Substitutions in a minibinder against a molybdopterin-dependent oxidoreductase

The target was a molybdopterin-dependent oxidoreductase from an unclassified Streptomyces.

Target sequence: MDYSIISAPDQRTRSSWGAKHFGPVPRFKPERWEFRIFGATAMHDITSFSLDQFQNLPKSQVSADLHCVSKWTWPGNVWSGVKASTLLDLVPPATDVTHIMVWAEYGYSANLRLSDVLYGDAIFATHNHGERLSLPHGFPLRLVVPHLYGYKGPKWVRGIEYMTSDRRGFWEERGYHNIGEVQYEQRYSYDEGPDQGPPL

Starting binder sequence: MDEEEAEALAKFVEALGEEDDDEYQEIFLEFLSQVQDAIEDVESFEERSEIFGEMLEEFLEETGLTLHMFMFMQNFI

In silico complex, binder last:
């Protein structure tokens, strides 16, 4: 499949990624960091990775733009990390899972369709252009889902919850579109069709 | 988002693109530090999210910032 043809309507490009300004960042405590996979797993258990364990998982690389729902696109990024499909293979969801919740620092979250992460190029990224992510840009780990707006790929990710029915994430319950596909300009919840999310 | 909100967001983004707007940086840093303190011993992701959401609502009300401004700040900076 040729993902290079996915259009990003009504987006302006920026020549560089990220602002250079100091922004709000979580406190990073590597000895206490964990990544959990839980919820409706096939094995009915919780799997937890320490930072070292996560860093030893198989690595992949994805070329993808980063699309902000606020109409700015950072083109030409090369993301390195652990593909979402790798994690789903290691800790499979139960057969009736339809969605996941990706949980992050502070209490951020994003709900995603299982298909958004099972197929294609969704990646839990640790590096951009071969350089480790800075803390403001998501170190140690952020999710990139190339066909979805950036809010669907939280910075500072800490876990995946498998869900047998959809629940809105942090931004999705606050007026942002439940699905967030870039090519269809799914930006805000008032643009949702009847089957595109749980009631607000 | 209405046209007034979009204009306000555009002005906000322009201000962040200029170096040395320390006031916004201090306000966001202080807020997120307060959140980290409030959730430090909270184990549940869902509980953390509820606390954060309540604190964010108060923060936006007190500062006059819009949710869109906060979203932009958190996704690009």
């Amino acid at each position: 499949m040729d993902y290079s043809i996915i259009s990003a309507p009504d987006q302006r490009t920026r020549s560089s990624w990220g602002a250079k300004h100091f922004g709000p960042v979580p406190r990073f405590k590597p000895e206490r960091w964990e990544f959990r996979i839980f919820g409706a797993t096939a094995m009915h258990d919780i799997t937890s990775f320490s930072l070292d364990q996560f860093q030893n998982l198989p690595k992949s690389q994805v070329s993808a733009d980063l699309h902000c729902v606020s109409k700015w696109t950072w083109p030409g990024n090369v993301w390195s990390g652990v593909k979402a499909s790798t994690l789903l293979d290691l800790v499979p969801p139960a057969t009736d899972v339809t969605h996941i919740m990706v949980w992050a620092e502070y209490g951020y979250s994003a709900n995603l369709r299982l298909s958004d992460v099972l197929y294609g190029d969704a990646i839990f990224a640790t590096h951009n252009h071969g350089e480790r992510l800075s803390l403001p840009h998501g170190f140690p780990l952020r999710l990139v889902v190339p066909h979805l707006y950036g809010y669907k790929g939280p910075k500072w990710v800490r876990g995946i919850e498998y869900m047998t029915s959809d629940r809105r994430g942090f931004w999705e319950e606050r007026g942002y579109h439940n699905i967030g596909e870039v090519q269809y300009e799914q930006r805000y919840s008032y643009d949702e069709g009847p089957d595109q999310g749980p009631p607000l | 988002m209405d046209e007034e909100e979009a204009e306000a967001l555009a002005k906000f983004v322009e201000a962040l693109g200029e170096e040395d707007d320390d006031e916004y940086q201090e306000i966001f840093l202080e807020f997120l530090s307060q959140v980290q303190d409030a959730i430090e011993d909270v184990e549940s992701f869902e509980e953390r999210s509820e606390i954060f959401g309540e604190m964010l609502e108060e923060f936006l009300e007190e500062t006059g910032l819009t949710l869109h401004m906060f979203m932009f700040m958190q996704n690009f900076i």

All structures and outcomes were computed rather than measured, so every effect on binding is a prediction.

1. A6E/H68D was predicted to benefit binding. On binder helix 4, D68 kept histidine's hydrogen bond to target Y176 and added one to Y188, while its backbone bonded to target S70 and Y176. On helix 1, E6 formed a salt bridge with target K71, despite lying near the like-charged D10. Either substitution could have supplied the gain, and both entered the baseline, the design on which further changes were made.

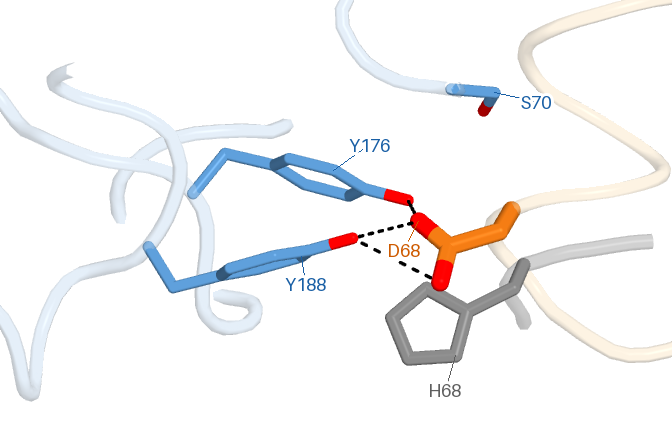
H68D beside target S70, Y176 and Y188, with the old side chain gray, the new one orange and target residues blue. Throughout, dashed lines are the polar contacts of just the one model drawn; the text follows the consensus of the predictions, so the two can differ.

2. The predicted affinity of E14S/Q25V/L32K/F45Y roughly equaled the baseline's, and the variant was set aside. On helix 3, Y45 retained phenylalanine's contacts with target F38, W103 and R158, though not R36, suggesting that another aromatic ring could serve. On helix 2, K32 lay against target Y106 and W156 as leucine had, presumably using its hydrocarbon stem.

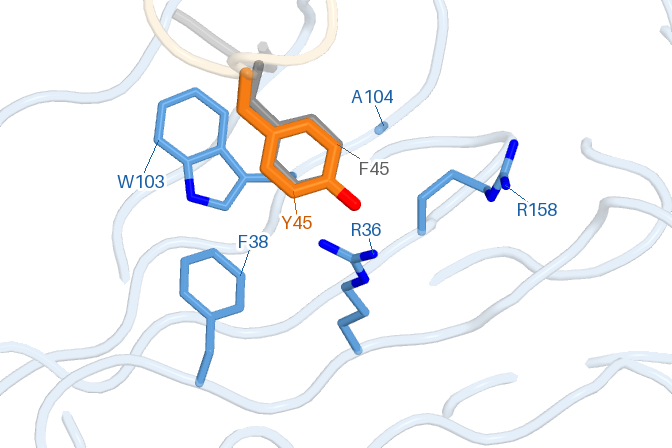
F45Y among target R36, F38, W103 and R158.

3. The binder with L9Y/E14V/E26K/D37S was expected to bind less avidly than the baseline. Y9 on helix 1 reached target W72 as well as S70, but S37 on helix 2 gave up the salt bridge to target R27. That lost charge pair was a plausible cause, although it was not tested alone.

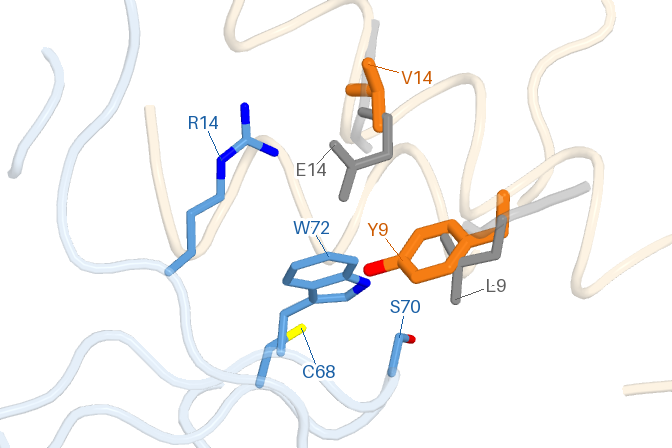
L9Y and E14V near target R14, C68, S70 and W72.

4. D22T left predicted binding on par with the baseline and was not kept. The aspartate on helix 2 had rested against target K20, whereas threonine found no lasting partner, so that contact appeared dispensable.

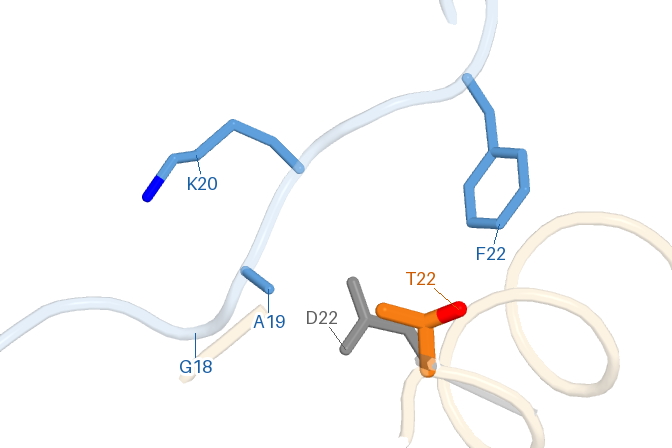
D22T near target A19, K20 and F22.

5. For modeled binding, Q25E/F45W was neutral, and the baseline stood. E25 on helix 2 hydrogen-bonded to the backbone of target A19, which glutamine had only grazed. W45 covered the same target patch as phenylalanine plus G159, while binder R48 lost its salt bridge to target E105. The larger ring seemed to fit without an evident advantage.

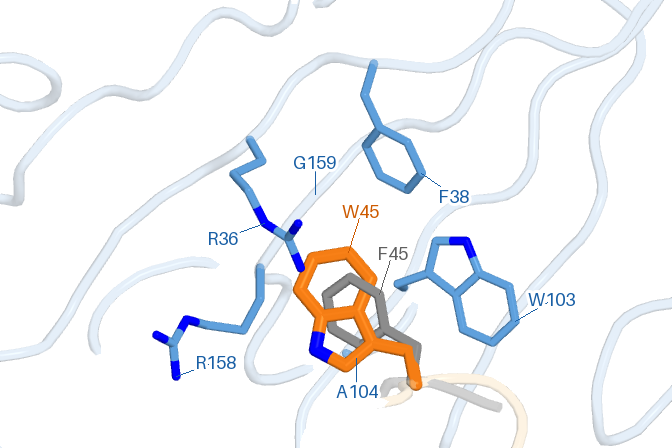
F45W among target F38, W103, R158 and G159.

6. The predicted affinity conferred by L29W exceeded that of the baseline. Leucine on helix 2 had touched only target V25, whereas tryptophan spread across H21, G23, P24, P26, P136 and W156. Flat aromatic rings stack well against prolines, which probably explained the fit. This substitution, made alone, was carried forward.

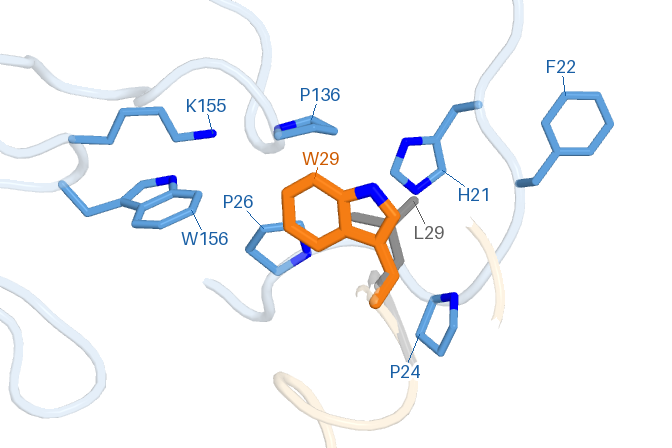
L29W among target H21, P24, P26, P136 and W156.

7. With I77L, the binder was expected to bind about as avidly as the baseline, which was retained. The terminal isoleucine had skimmed target P136, H137 and K155. Leucine hydrogen-bonded to H137 through its own backbone, an interaction that requires no particular side chain.

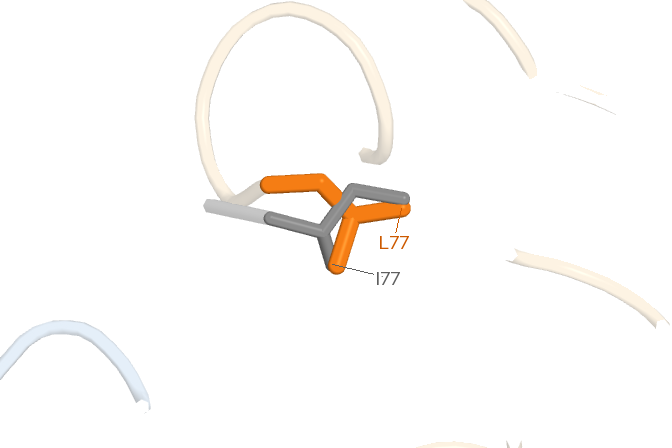
I77L, with no target residue close enough to be drawn.

8. W29L/D68H gave looser predicted binding than the baseline. These reversions shrank binder position 29 back to a contact with target V25 and removed the hydrogen bonds from position 68 to target S70 and Y188. The result agreed with variant 6 on the value of tryptophan, but did not isolate the aspartate's share.

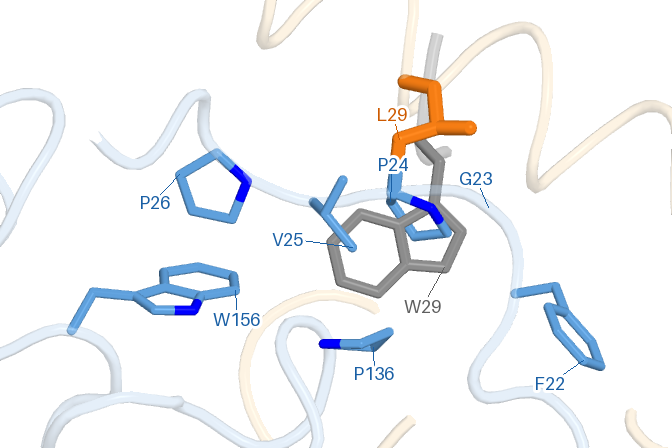
W29L among target P24, V25, P26 and W156.

9. Q25K/F70D was computed to be detrimental to binding. F70 on helix 4 had leaned on target W171; with aspartate, the binder shifted and D70 hydrogen-bonded to target Y176 and Y188 instead. K25 also lost glutamine's bond to the backbone of target F22. The new polar contacts apparently could not repay the disruption.

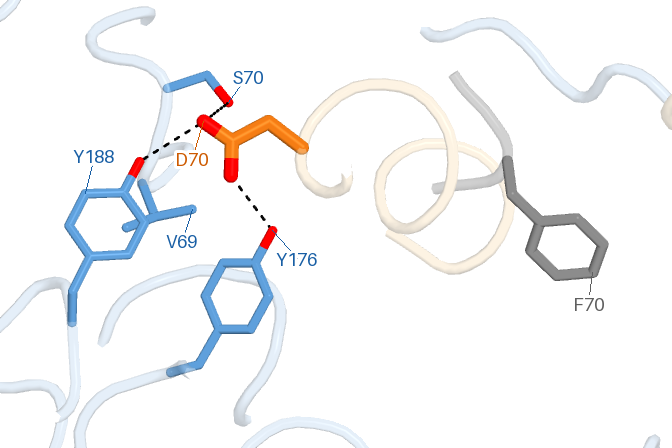
F70D near target S70, Y176 and Y188, with the old binder laid onto the new pose.

10. The modeled affinity of S33Y/D68L trailed the baseline's. Y33 on helix 2 lost serine's side-chain hydrogen bond to target R27, though its backbone bonded there. L68 touched target S70 and Y176 but made none of aspartate's hydrogen bonds. Either position may have been better served by its small polar residue.

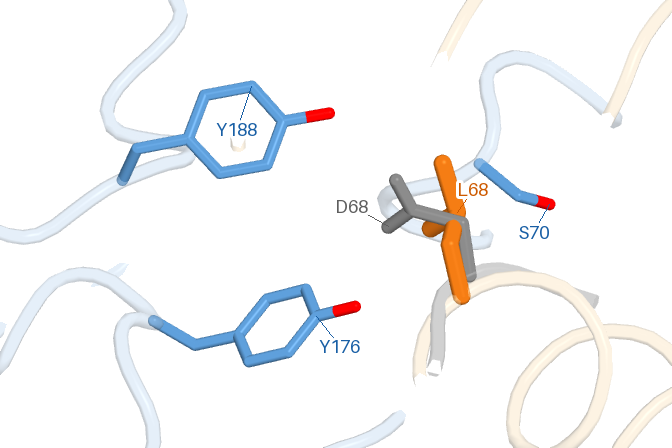
D68L beside target S70, Y176 and Y188.

11. The binder carrying L9Q/Q25T/S49H/N75Y was expected to hold the target less tightly than the baseline. On helix 3, H49 traded serine's bond to the backbone of target G107 for contacts with W103, F170 and E173. On helix 4, Y75 left target C68 for G150 and Y151. Q9 mostly withdrew from target S70, and T25 lost the bond to target F22, leaving no single clear cause.

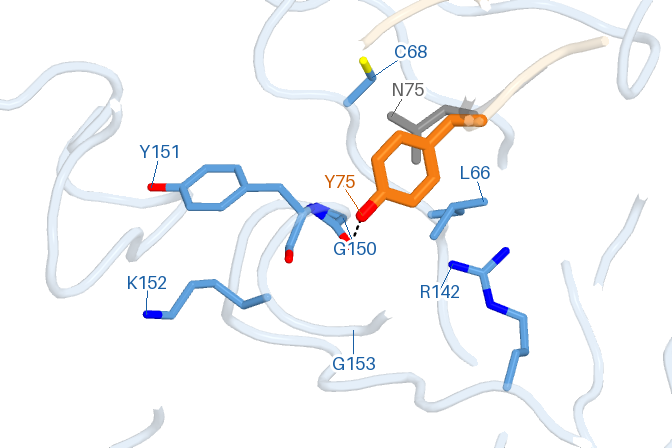
N75Y among target C68, G150 and Y151.

12. E18D/Q25M/V35L/E40L came out weaker than the baseline in predicted binding. M25 lost glutamine's contact and hydrogen bond with target F22, while L35 stayed against target Y106. Binder E26, E30 and S33 also lost interactions, suggesting that helix 2 sat less well.

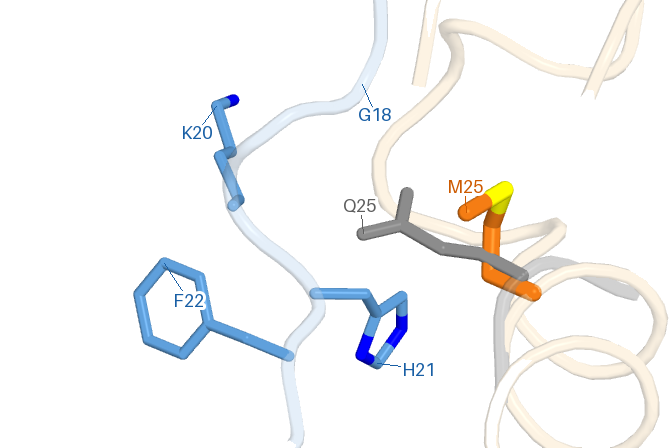
Q25M near target K20, H21 and F22.

13. V13I/I39L/F45A/F70L was predicted to harm binding. I13 and L39 kept their respective target partners, W72 and Y106. However, A45 retained only W103 from its former target patch, and L70 scarcely reached target W171. Removing aromatic surface was the likely cost, though the rings were not tested separately.

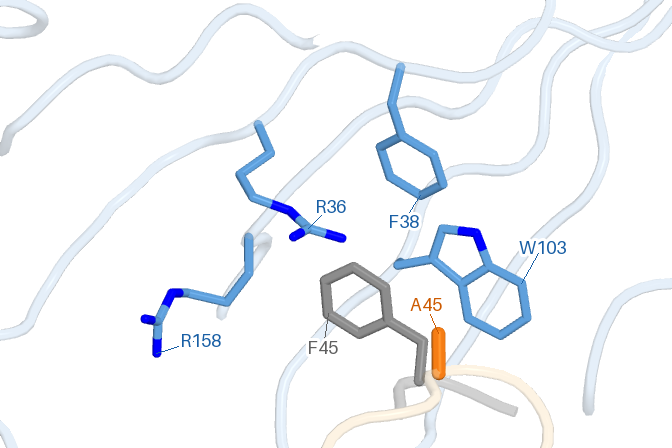
F45A among target R36, F38, W103 and R158.

14. The computed affinity with D22N about matched the baseline's, so the design from variant 6 remained in place. Aspartate had touched target F22, and asparagine made no persistent contact. As with threonine earlier, little seemed to depend on this side chain.

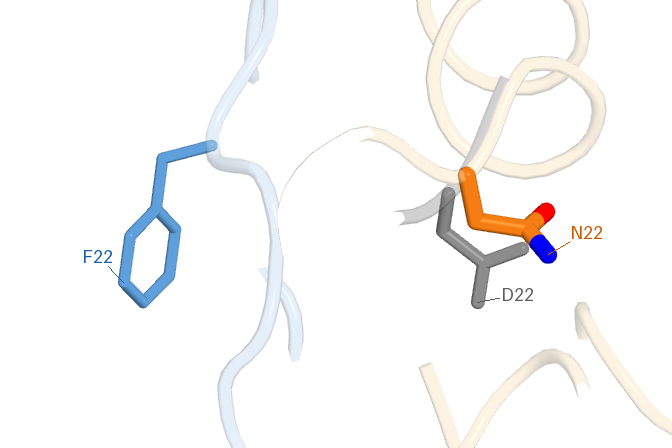
D22N near target F22.

15. The binder with D20G/F45W/F72Y/N75I was expected to bind more avidly than the baseline. On helix 4, Y72 stayed against target W72 and gained a hydrogen bond to R14. I75 gave up a backbone bond to target W17 but nestled against L66, C68 and G150, a patch suited to a nonpolar side chain. G20 only brushed target K20, yet its flexibility may have helped binder E18, in the same loop, reach target R14. W45 retained target W103 and R158. No substitution could be credited alone, and all four were carried forward.

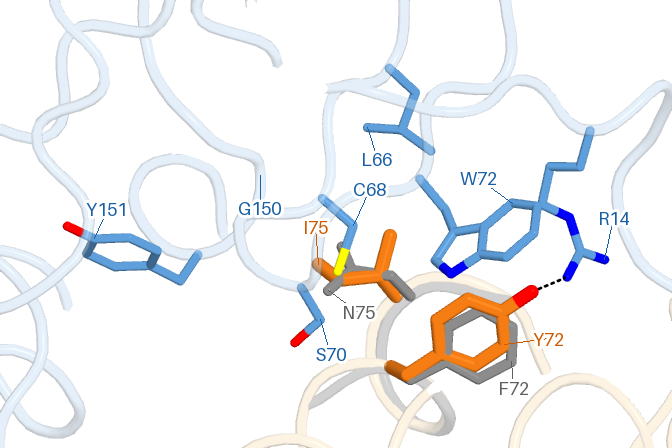
N75I and F72Y among target R14, L66, C68, W72 and G150.

16. F76L yielded predicted binding level with the baseline and was not adopted. Near the end of helix 4, leucine exchanged phenylalanine's contacts with target R14, C68 and W72 for A19 and W74. Binder Y72 picked up target C68 and W74, perhaps compensating.

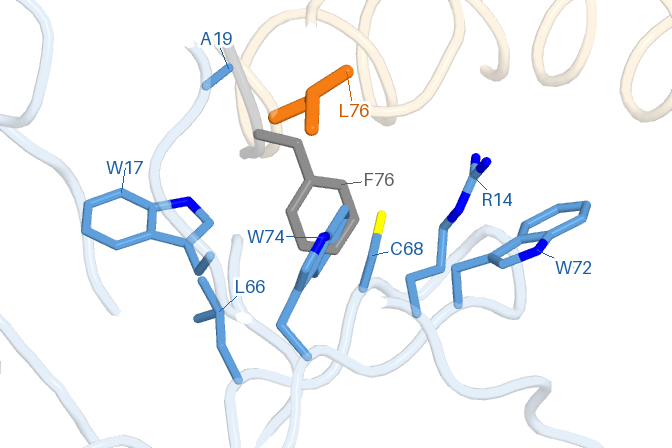
F76L among target R14, A19, C68, W72 and W74.

17. E18Q/E19M/L56V/Q74E was strongly detrimental to predicted binding. Q18 lost the loop's hydrogen bonds to target R14 and S15. On helix 4, E74 lost glutamine's bonds to target Y108 and K155, while V56 on helix 3 still touched target F170. Glutamate resembles glutamine in shape but is charged and lacks its hydrogen-bond donor, which may have compounded the loop's detachment.

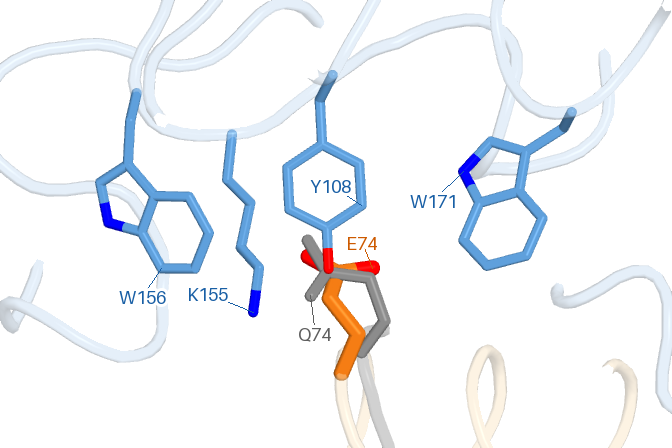
Q74E near target Y108, K155, W156 and W171.

18. The predicted affinity of L32D/Q74D fell below the baseline's. D32 replaced leucine's nonpolar contact with target Y106 by a hydrogen bond, and D74 kept the backbone bond to target K155 but lost Y108. Together with variant 17, this suggested that an acid suited binder position 74 poorly, although neither variant isolated it.

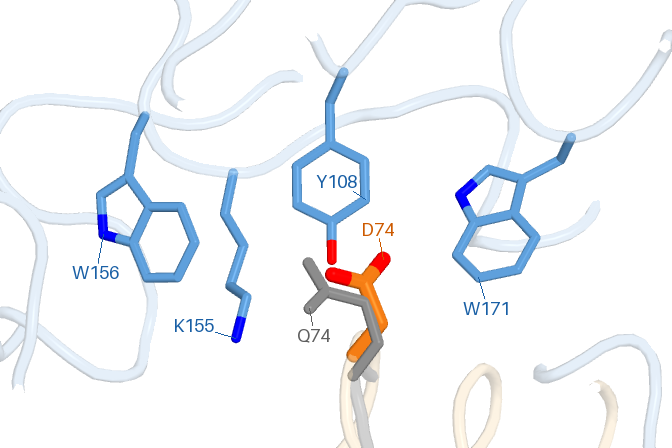
Q74D near target Y108, K155, W156 and W171.

The best design was variant 15, which carried A6E/D20G/L29W/F45W/H68D/F72Y/N75I. Its interface was confidently modeled, and it was predicted to bind far better than the starting binder.

Final sequence: MDEEEEEALAKFVEALGEEGDDEYQEIFWEFLSQVQDAIEDVESWEERSEIFGEMLEEFLEETGLTLDMFMYMQIFI

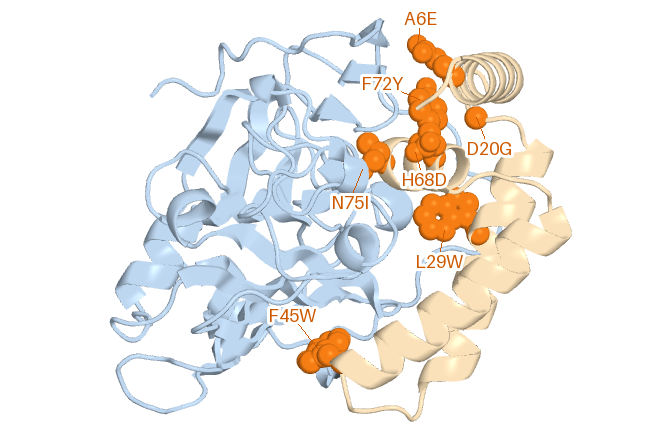
The final complex, with the target pale blue, the binder pale orange and side chains that differ from the start as orange spheres.

The predictions most clearly favored tryptophan at binder position 29, against the target's proline-rich patch. Evidence elsewhere came from combined substitutions. On helix 4, it favored aspartate at 68 to accept hydrogen bonds from target Y176 and Y188, phenylalanine at 70 against target W171, tyrosine at 72 for target R14 and W72, glutamine at 74 for target Y108, and isoleucine at 75 beside target L66 and C68. It also supported an aromatic ring at binder position 45 against target W103 and R158, acids at 6 and 37 opposite target K71 and R27, and glutamate at 18 beside target R14 and S15.

Binder positions 22, 76 and 77 tolerated the modest changes tried. The predictions argued against acids at 70 or 74, against trimming the rings at 29, 45 or 70, and against sacrificing established hydrogen bonds merely to add bulk.